Researcher: The target is a bacterial response regulatory domain-containing protein: MVLADDQQDIREFIGFALERAGYEVATAAEGAQALALLSSRPADLLITDLFMLGQQGFETIARCKAKFPETKIIVISAGNVPGMPHDFLAAVELLGVAATLRKPFDEDTLLATVRKVLSPG

The starting binder is an 89-residue minibinder: SPPSKELIELLRKAYEKDPDAAVTLFLLEAILFRMFAGLSLEEAEKRVIELIELVVKDPEKAKKVIESFKKYLPRVNKEVEIIKKAKSQ

A model of the two together, with the target as the first chain:
């Protein structure tokens, strides 16, 4: 699976949790690097921070869904601040991602979400 | 560069599911342009309005989405600063 988050602490937490659970994880600190990893070796899962989508914004999600239809997408974020009309993650769910996770989350919540997303349909 | 057909269709499906929550998706796109494409608020606004017009084909419905987007647009710069502070730790 591919993990895209620019915060080193978050990458290390998620990466170590997934590796301990037996998943093979490639990490990216930038959105363009994450897409390049998927192009070179397809993965069953992309976990991306909402604000790692880069200058292309939601094109990154649209391209991933079109080019890698077998790759599931989990979007993670701290959420929004007061004064915005709706919750960011709830809105992102409308893009047909496989799940969303609000920071902070513990290892158990992460692994349960990943197992649910990757379970055979 | 123009938005891809894939993006337009993805956002159109989102808008059809929940038109009010789709306004938040357009505001998120403006935030991403401000943070990563180096656009001013005015440049990000213009790019996202063009995107709204491509996504929402009915001109009267597009007007309503644009009005709602503009209502919250001044808060985009505040959100950018908050995200930047959270990432600098």
């Amino acid at each position: 699976m591919v993990l895209a988050d620019d915060q080193q602490d978050i990458r290390e937490f998620i990466g170590f949790a997934l590796e301990r659970a037996g998943y093979e994880v490639a990490t990216a600190a930038e959105g363009a690097q994450a897409l390049a990893l998927l192009s070179s070796r397809p993965a069953d899962l992309l976990i991306t921070d909402l604000f790692m989508l880069g200058q292309q914004g939601f094109e990154t999600i649209a391209r991933c869904k079109a080019k890698f239809p077998e790759t599931k997408i989990i979007v993670i974020s701290a959420g929004n601040v007061p004064g915005m009309p709706h919750d960011f993650l709830a809105a992102v769910e409308l893009l047909g991602v496989a799940a969303t996770l609000r920071k902070p989350f513990d290892e158990d919540t992460l692994l349960a979400t990943v197992r649910k997303v990757l379970s055979p349909g | 560069s123009p938005p891809s057909k894939e993006l337009i269709e993805l956002l159109r499906k989102a808008y059809e599911k929940d038109p009010d929550a789709a306004v938040t998706l357009f505001l998120l796109e403006a935030i991403l342009f401000r943070m990563f494409a180096g656009l001013s608020l005015e440049e990000a606004e213009k790019r996202v309005i063009e995107l709204i017009e491509l996504v929402v084909k009915d001109p009267e419905k597009a007007k309503k989405v644009i009005e709602s987007f503009k209502k919250y647009l001044p808060r985009v710069n505040k959100e950018v600063e908050i995200i930047k502070k959270a990432k600098s730790q």

Where does it sit?

Modeller: Binder helices 1, 2 and 4 cover the target helices bearing A62 and L94, and the loops around F51, F58 and H86. All structures and binding outcomes here are in silico predictions, not measurements. Each mutant carries binder substitutions and is compared with the reference, the best design so far.

Researcher: What does E6L/L7F/D18E/L25V do?

Modeller: It scores below the reference. On helix 2, L25 touches target F58, A91, V92, L94 and L95; the shorter valine loses V92 and L94, plausibly underfilling this hydrophobic patch. The other positions keep their partners.

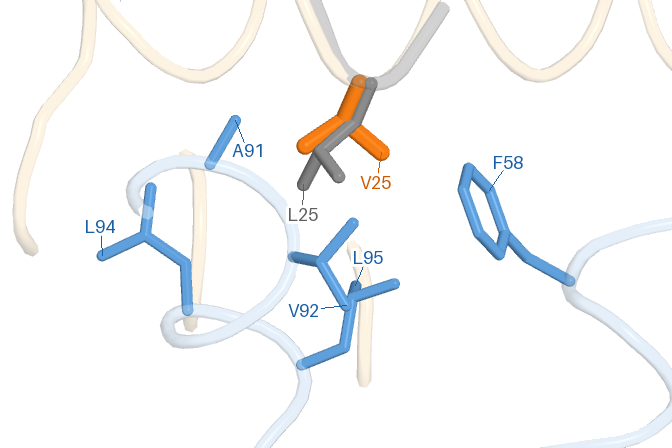
L25V beside target F58, A91, V92, L94 and L95, with the old side chain gray, the new orange and target residues blue. Only one of the repeated predictions is pictured each time, with dashes for its possible hydrogen bonds; some don't hold up in repeat predictions, and the text doesn't count them.

Researcher: And A21F/E29T, in helix 2?

Modeller: It scores level with the reference. F21 settles against target H86, A90, A91 and L94, while T29 loses glutamate's hydrogen bond to the target F58 backbone. Gain and loss may cancel.

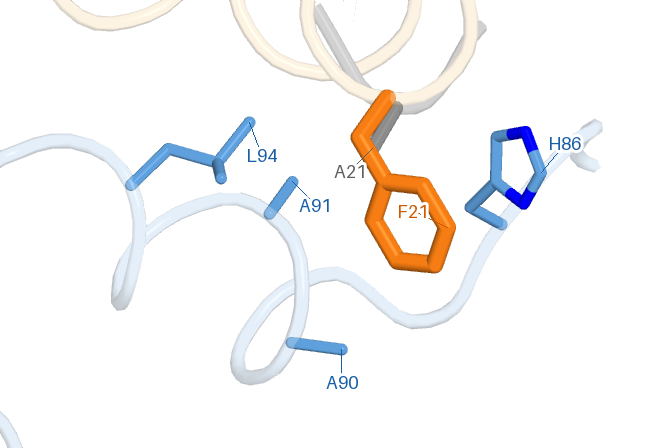
A21F with target H86, A90, A91 and L94.

Researcher: A14I/I82Q, in helices 1 and 4?

Modeller: The predicted effect is negative. I14 adds target L95, but binder K17 and D18 leave target L94, perhaps displaced by its bulk. Polar Q82 loses target V81.

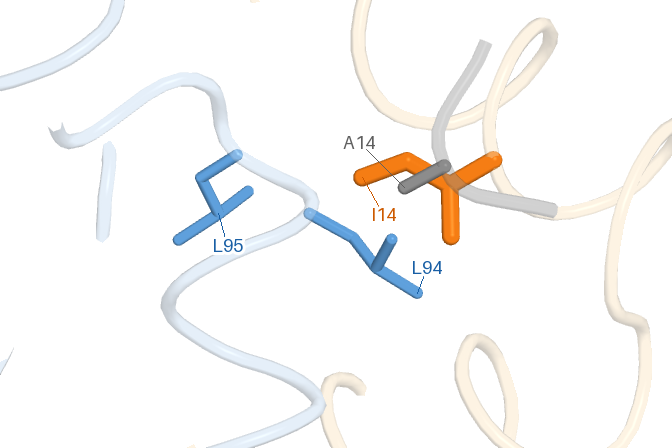
A14I with target L94 and L95.

Researcher: What about D20N/I83D?

Modeller: The prediction is essentially unchanged. Position 20 in helix 2 still only grazes target H86. In helix 4, D83 leaves target F51 and binder K87 loses its salt bridges to target D6 and D49, so these seem dispensable.

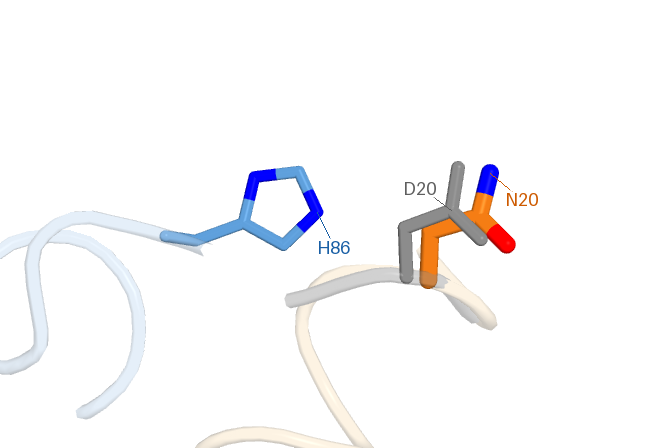
D20N with target H86.

Researcher: T24N/E29Y/F36Y/R75S?

Modeller: It scores about the same. N24 and S75 lose hydrogen bonds to the backbones of target H86 and G83. Y29 trades its bond to target F58 for packing on Q55, while Y36 bonds to the target F51 backbone, possibly compensating.

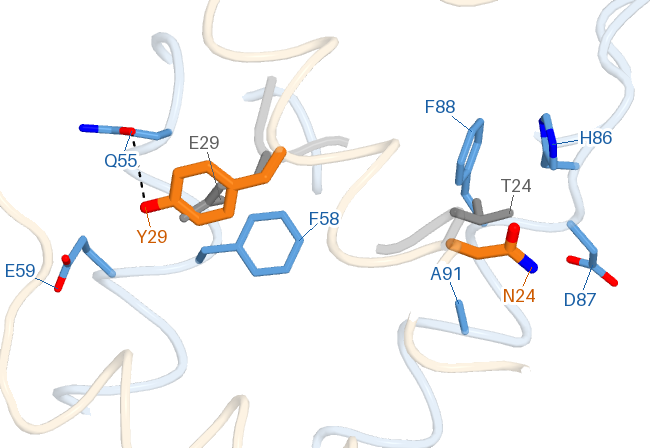
T24N and E29Y with target Q55, F58, H86 and F88.

Researcher: How does E6Q/L25E/F33V/R75L fare?

Modeller: It underperforms in silico. E25 loses target F58, V92 and L94, and a carboxylate probably suits that greasy surface poorly. L75 swaps a hydrogen bond to target G83 for packing on M84; positions 6 and 33 are marginal.

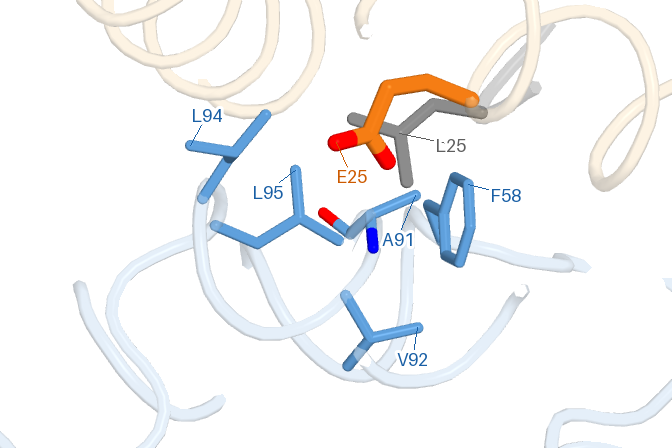
L25E with target F58, A91, V92, L94 and L95.

Researcher: L28I/E79Q, in helices 2 and 4?

Modeller: It outperforms the reference in silico and replaces it. I28 keeps target L50, F58 and F88, though not F51. Q79 extends from target F88 to N80 and V81, bonding to the V81 backbone, something an amide can do as donor and a carboxylate cannot. Either substitution could be responsible.

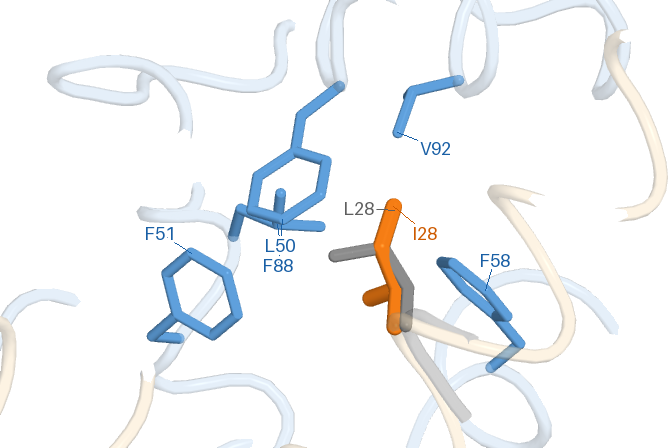
L28I with target L50, F51, F58 and F88.

Researcher: E6R/L11D/L25F/L32G?

Modeller: The predicted effect is strongly negative. F25 retains only target F58, suggesting a poor fit, and G32 has no side chain to cover target F51, L53 and G57. In helix 1, R6 keeps target A62, while D11 brings charge near target F58 and L95.

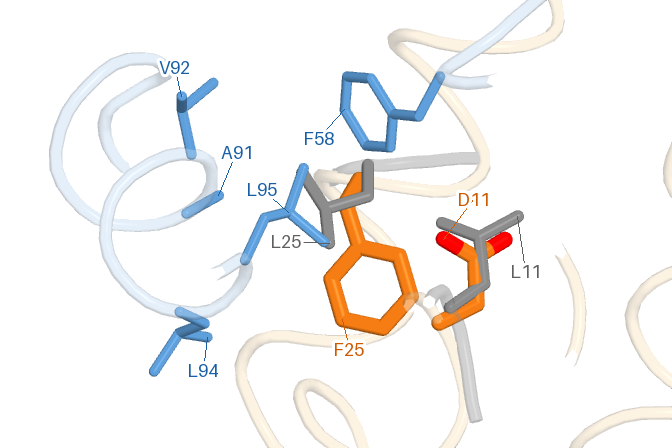
L25F and L11D with target F58, A91, V92 and L95.

Researcher: E29Q/L32R, both in helix 2?

Modeller: It ties with the reference in silico. Q29 loses the bond to target F58. R32 trades packing on target L53 and G57 for hydrogen bonds to the L50 and M52 backbones, so this loop appears to accept a polar partner.

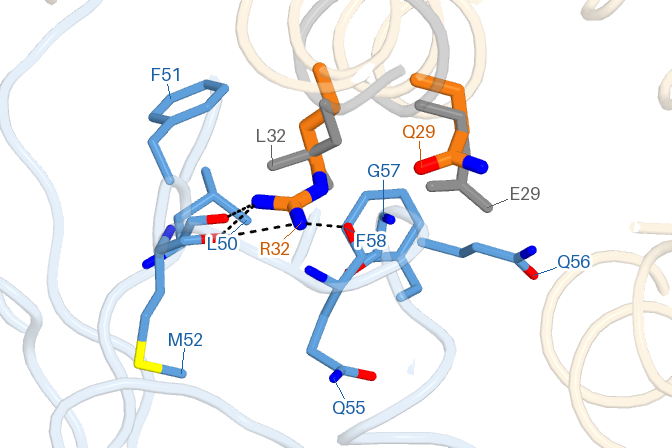
L32R and E29Q with target L50, F51, M52 and F58.

Researcher: Q79N/I82W, in helix 4?

Modeller: The predicted effect is neutral. The shorter N79 loses target N80, F88 and the V81 hydrogen bond but touches M84. W82 adds target G79 to V81, perhaps offsetting that.

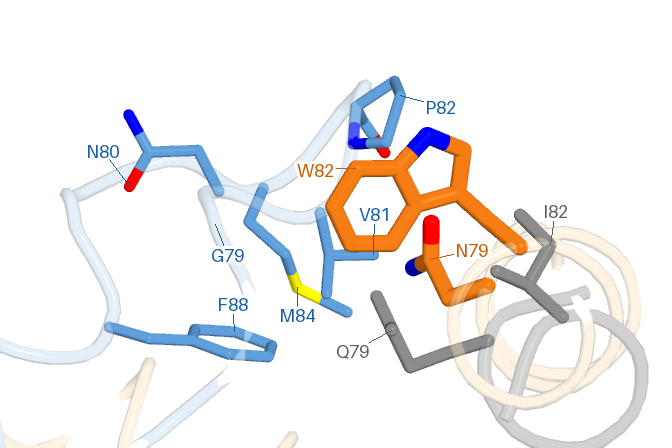
Q79N and I82W with target G79, V81, M84 and F88.

Researcher: L7N/A21K/L25Q/Y72F?

Modeller: This mutant scores below the reference. N7 in helix 1 loses target F58 and A62, and Q25 loses target V92 and L95 despite bonding to the A91 backbone. Lost hydrophobic cover is the likely cost. K21 adds target L94, and F72 keeps target P85.

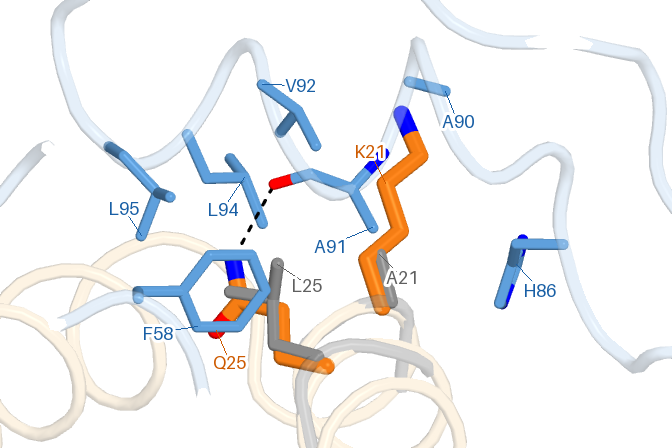
L25Q and A21K with target F58, H86, A91, L94 and L95.

Researcher: L32F/A86D?

Modeller: There is little predicted change. F32 adds target L50 and F58, and D86 in helix 4 bonds through its backbone to target Q7. However, binder E29 loses its bond to target F58.

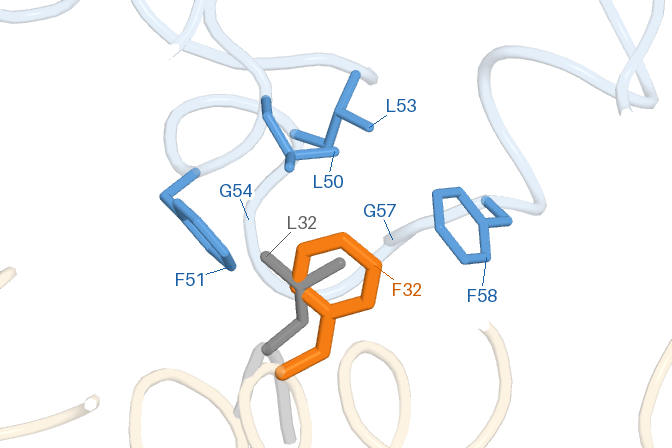
L32F with target L50, F51, L53, G57 and F58.

Researcher: L32K/F33D/N77D/K78E?

Modeller: It scores above the reference and takes its place. K32 lies along target F51 and bonds to the L50 and G57 backbones, which suits lysine's hydrocarbon stem and amine tip. D33 only brushes target Q56, and D77 and E78 in helix 4 make no lasting target contact. Lysine is a plausible cause, but is not isolated.

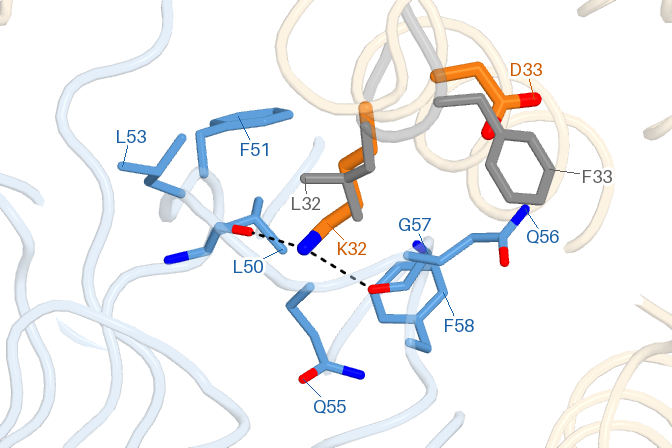
L32K and F33D with target L50, F51, Q56 and G57.

Researcher: L11K/K17Y/L27I/E29L?

Modeller: It underperforms badly in silico. Y17 in helix 1 and L29 lose bonds to the backbones of target L94 and F58, and binder K32 loses target G57. I27 keeps its partners and K11 remains peripheral. Earlier mutants tolerate losing E29's bond, so that alone is an unlikely explanation.

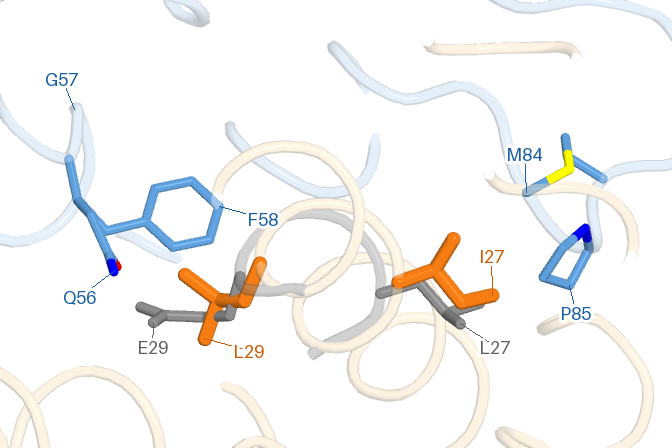
L27I and E29L with target Q56, F58, M84 and P85.

Researcher: E29W/K32E?

Modeller: The predicted effect is negative. W29 touches target Q56 and F58 without glutamate's hydrogen bond. E32 keeps a bond to target G57 but loses L50, plausibly because a carboxylate cannot donate to a backbone carbonyl.

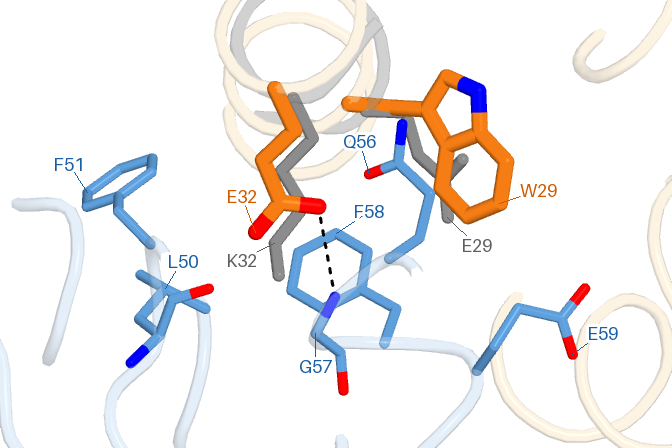
K32E and E29W with target L50, F51, Q56, G57 and F58.

Researcher: K17N/I28L?

Modeller: It scores below the reference. The shorter N17 loses the bond to the target L94 backbone, and binder K32 loses its bond to target L50. L28 touches the same residues as isoleucine, so the contacts leave its role unclear.

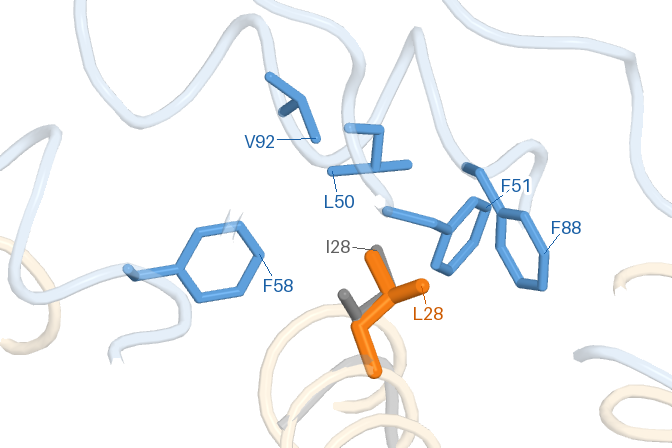
I28L with target L50, F51, F58 and F88.

Researcher: L25I/I28L/F36K/Q79L?

Modeller: It scores far below the reference. I25 loses target V92 and L95, L28 loses target L50, and L79 loses target F88 and a bond to the P82 backbone. K36 gives up packing on target F51, M52 and L53 for a salt bridge to D6, which apparently cannot offset such widespread losses.

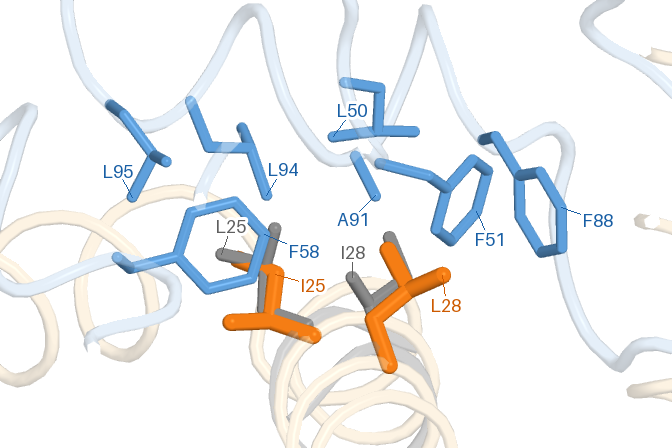
L25I and I28L with target L50, F58, F88, A91 and L95.

Researcher: L25I/I31L/R47K/R75L?

Modeller: This mutant underperforms in silico. I25 again misses target V92, suggesting shape matters as well as hydrophobicity. K47 in helix 3 loses target Q56, L31 keeps target F51 and F88, and L75 moves onto target G83 and M84.

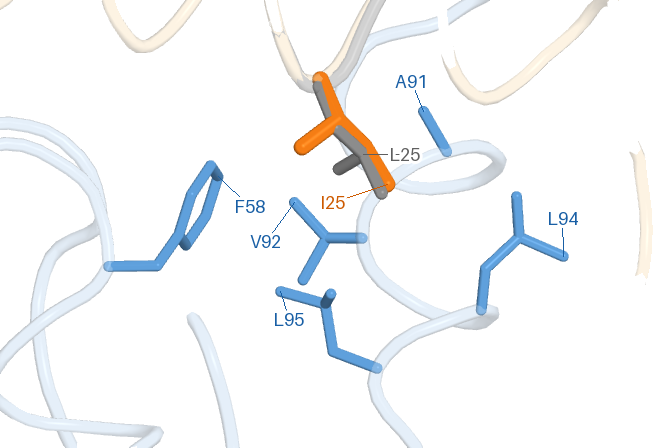
L25I with target F58, A91, V92, L94 and L95.

Researcher: L27M/M35F, in helix 2?

Modeller: The predicted effect is negative. M27 loses target P85, and F35 loses methionine's faint touch on target F51. Binder Y72 and Q79 also leave target M84, hinting at looser packing against that loop.

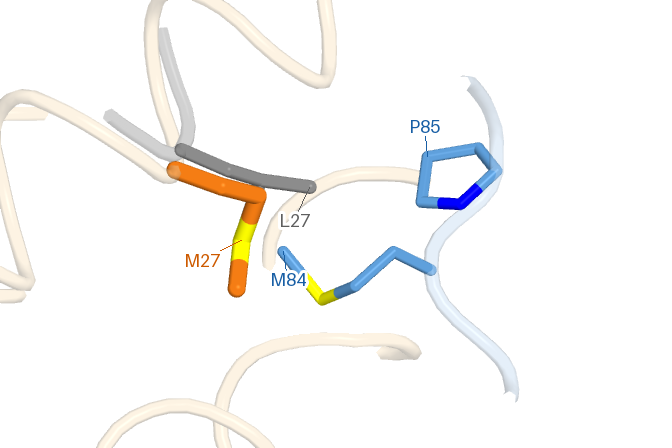
L27M with target M84 and P85.

Researcher: Which design comes out best?

Modeller: The one carrying L28I/L32K/F33D/N77D/K78E/E79Q, which scores far above the start, with a confidently predicted interface: SPPSKELIELLRKAYEKDPDAAVTLFLIEAIKDRMFAGLSLEEAEKRVIELIELVVKDPEKAKKVIESFKKYLPRVDEQVEIIKKAKSQ

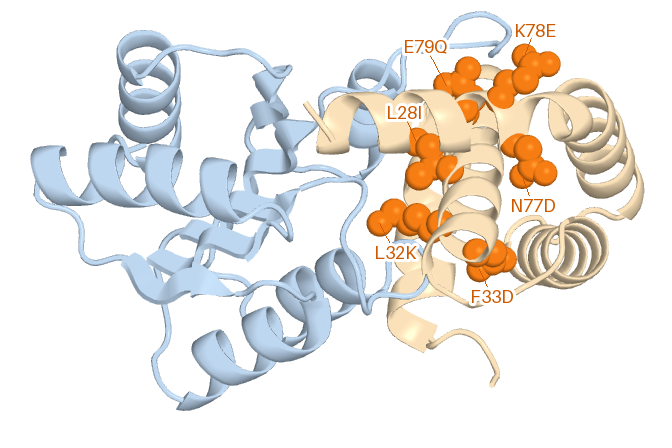
The final complex, target pale blue and binder pale orange, with side chains that differ from the start as orange spheres.

Researcher: What does this target want from a binder?

Modeller: The predictions favor a hydrophobic core centred on helix 2: L25 against target F58, A91, V92, L94 and L95, I28 against target L50, F51, F58 and F88, and L27 against target M84 and P85. Binder L7 and F36 add nonpolar cover on either side.

Around that core, they favor long hydrogen-bond donors that reach target backbone: binder K17 at L94, K32 at L50 and G57, and Q79 at the V81 and P82 loop. Position 32 also tolerates leucine, phenylalanine or arginine.

They argue against glycine or glutamate at binder position 32, and above all against replacing L25, since every mutant that does so underperforms. Because the substitutions come in groups, these preferences remain inferences.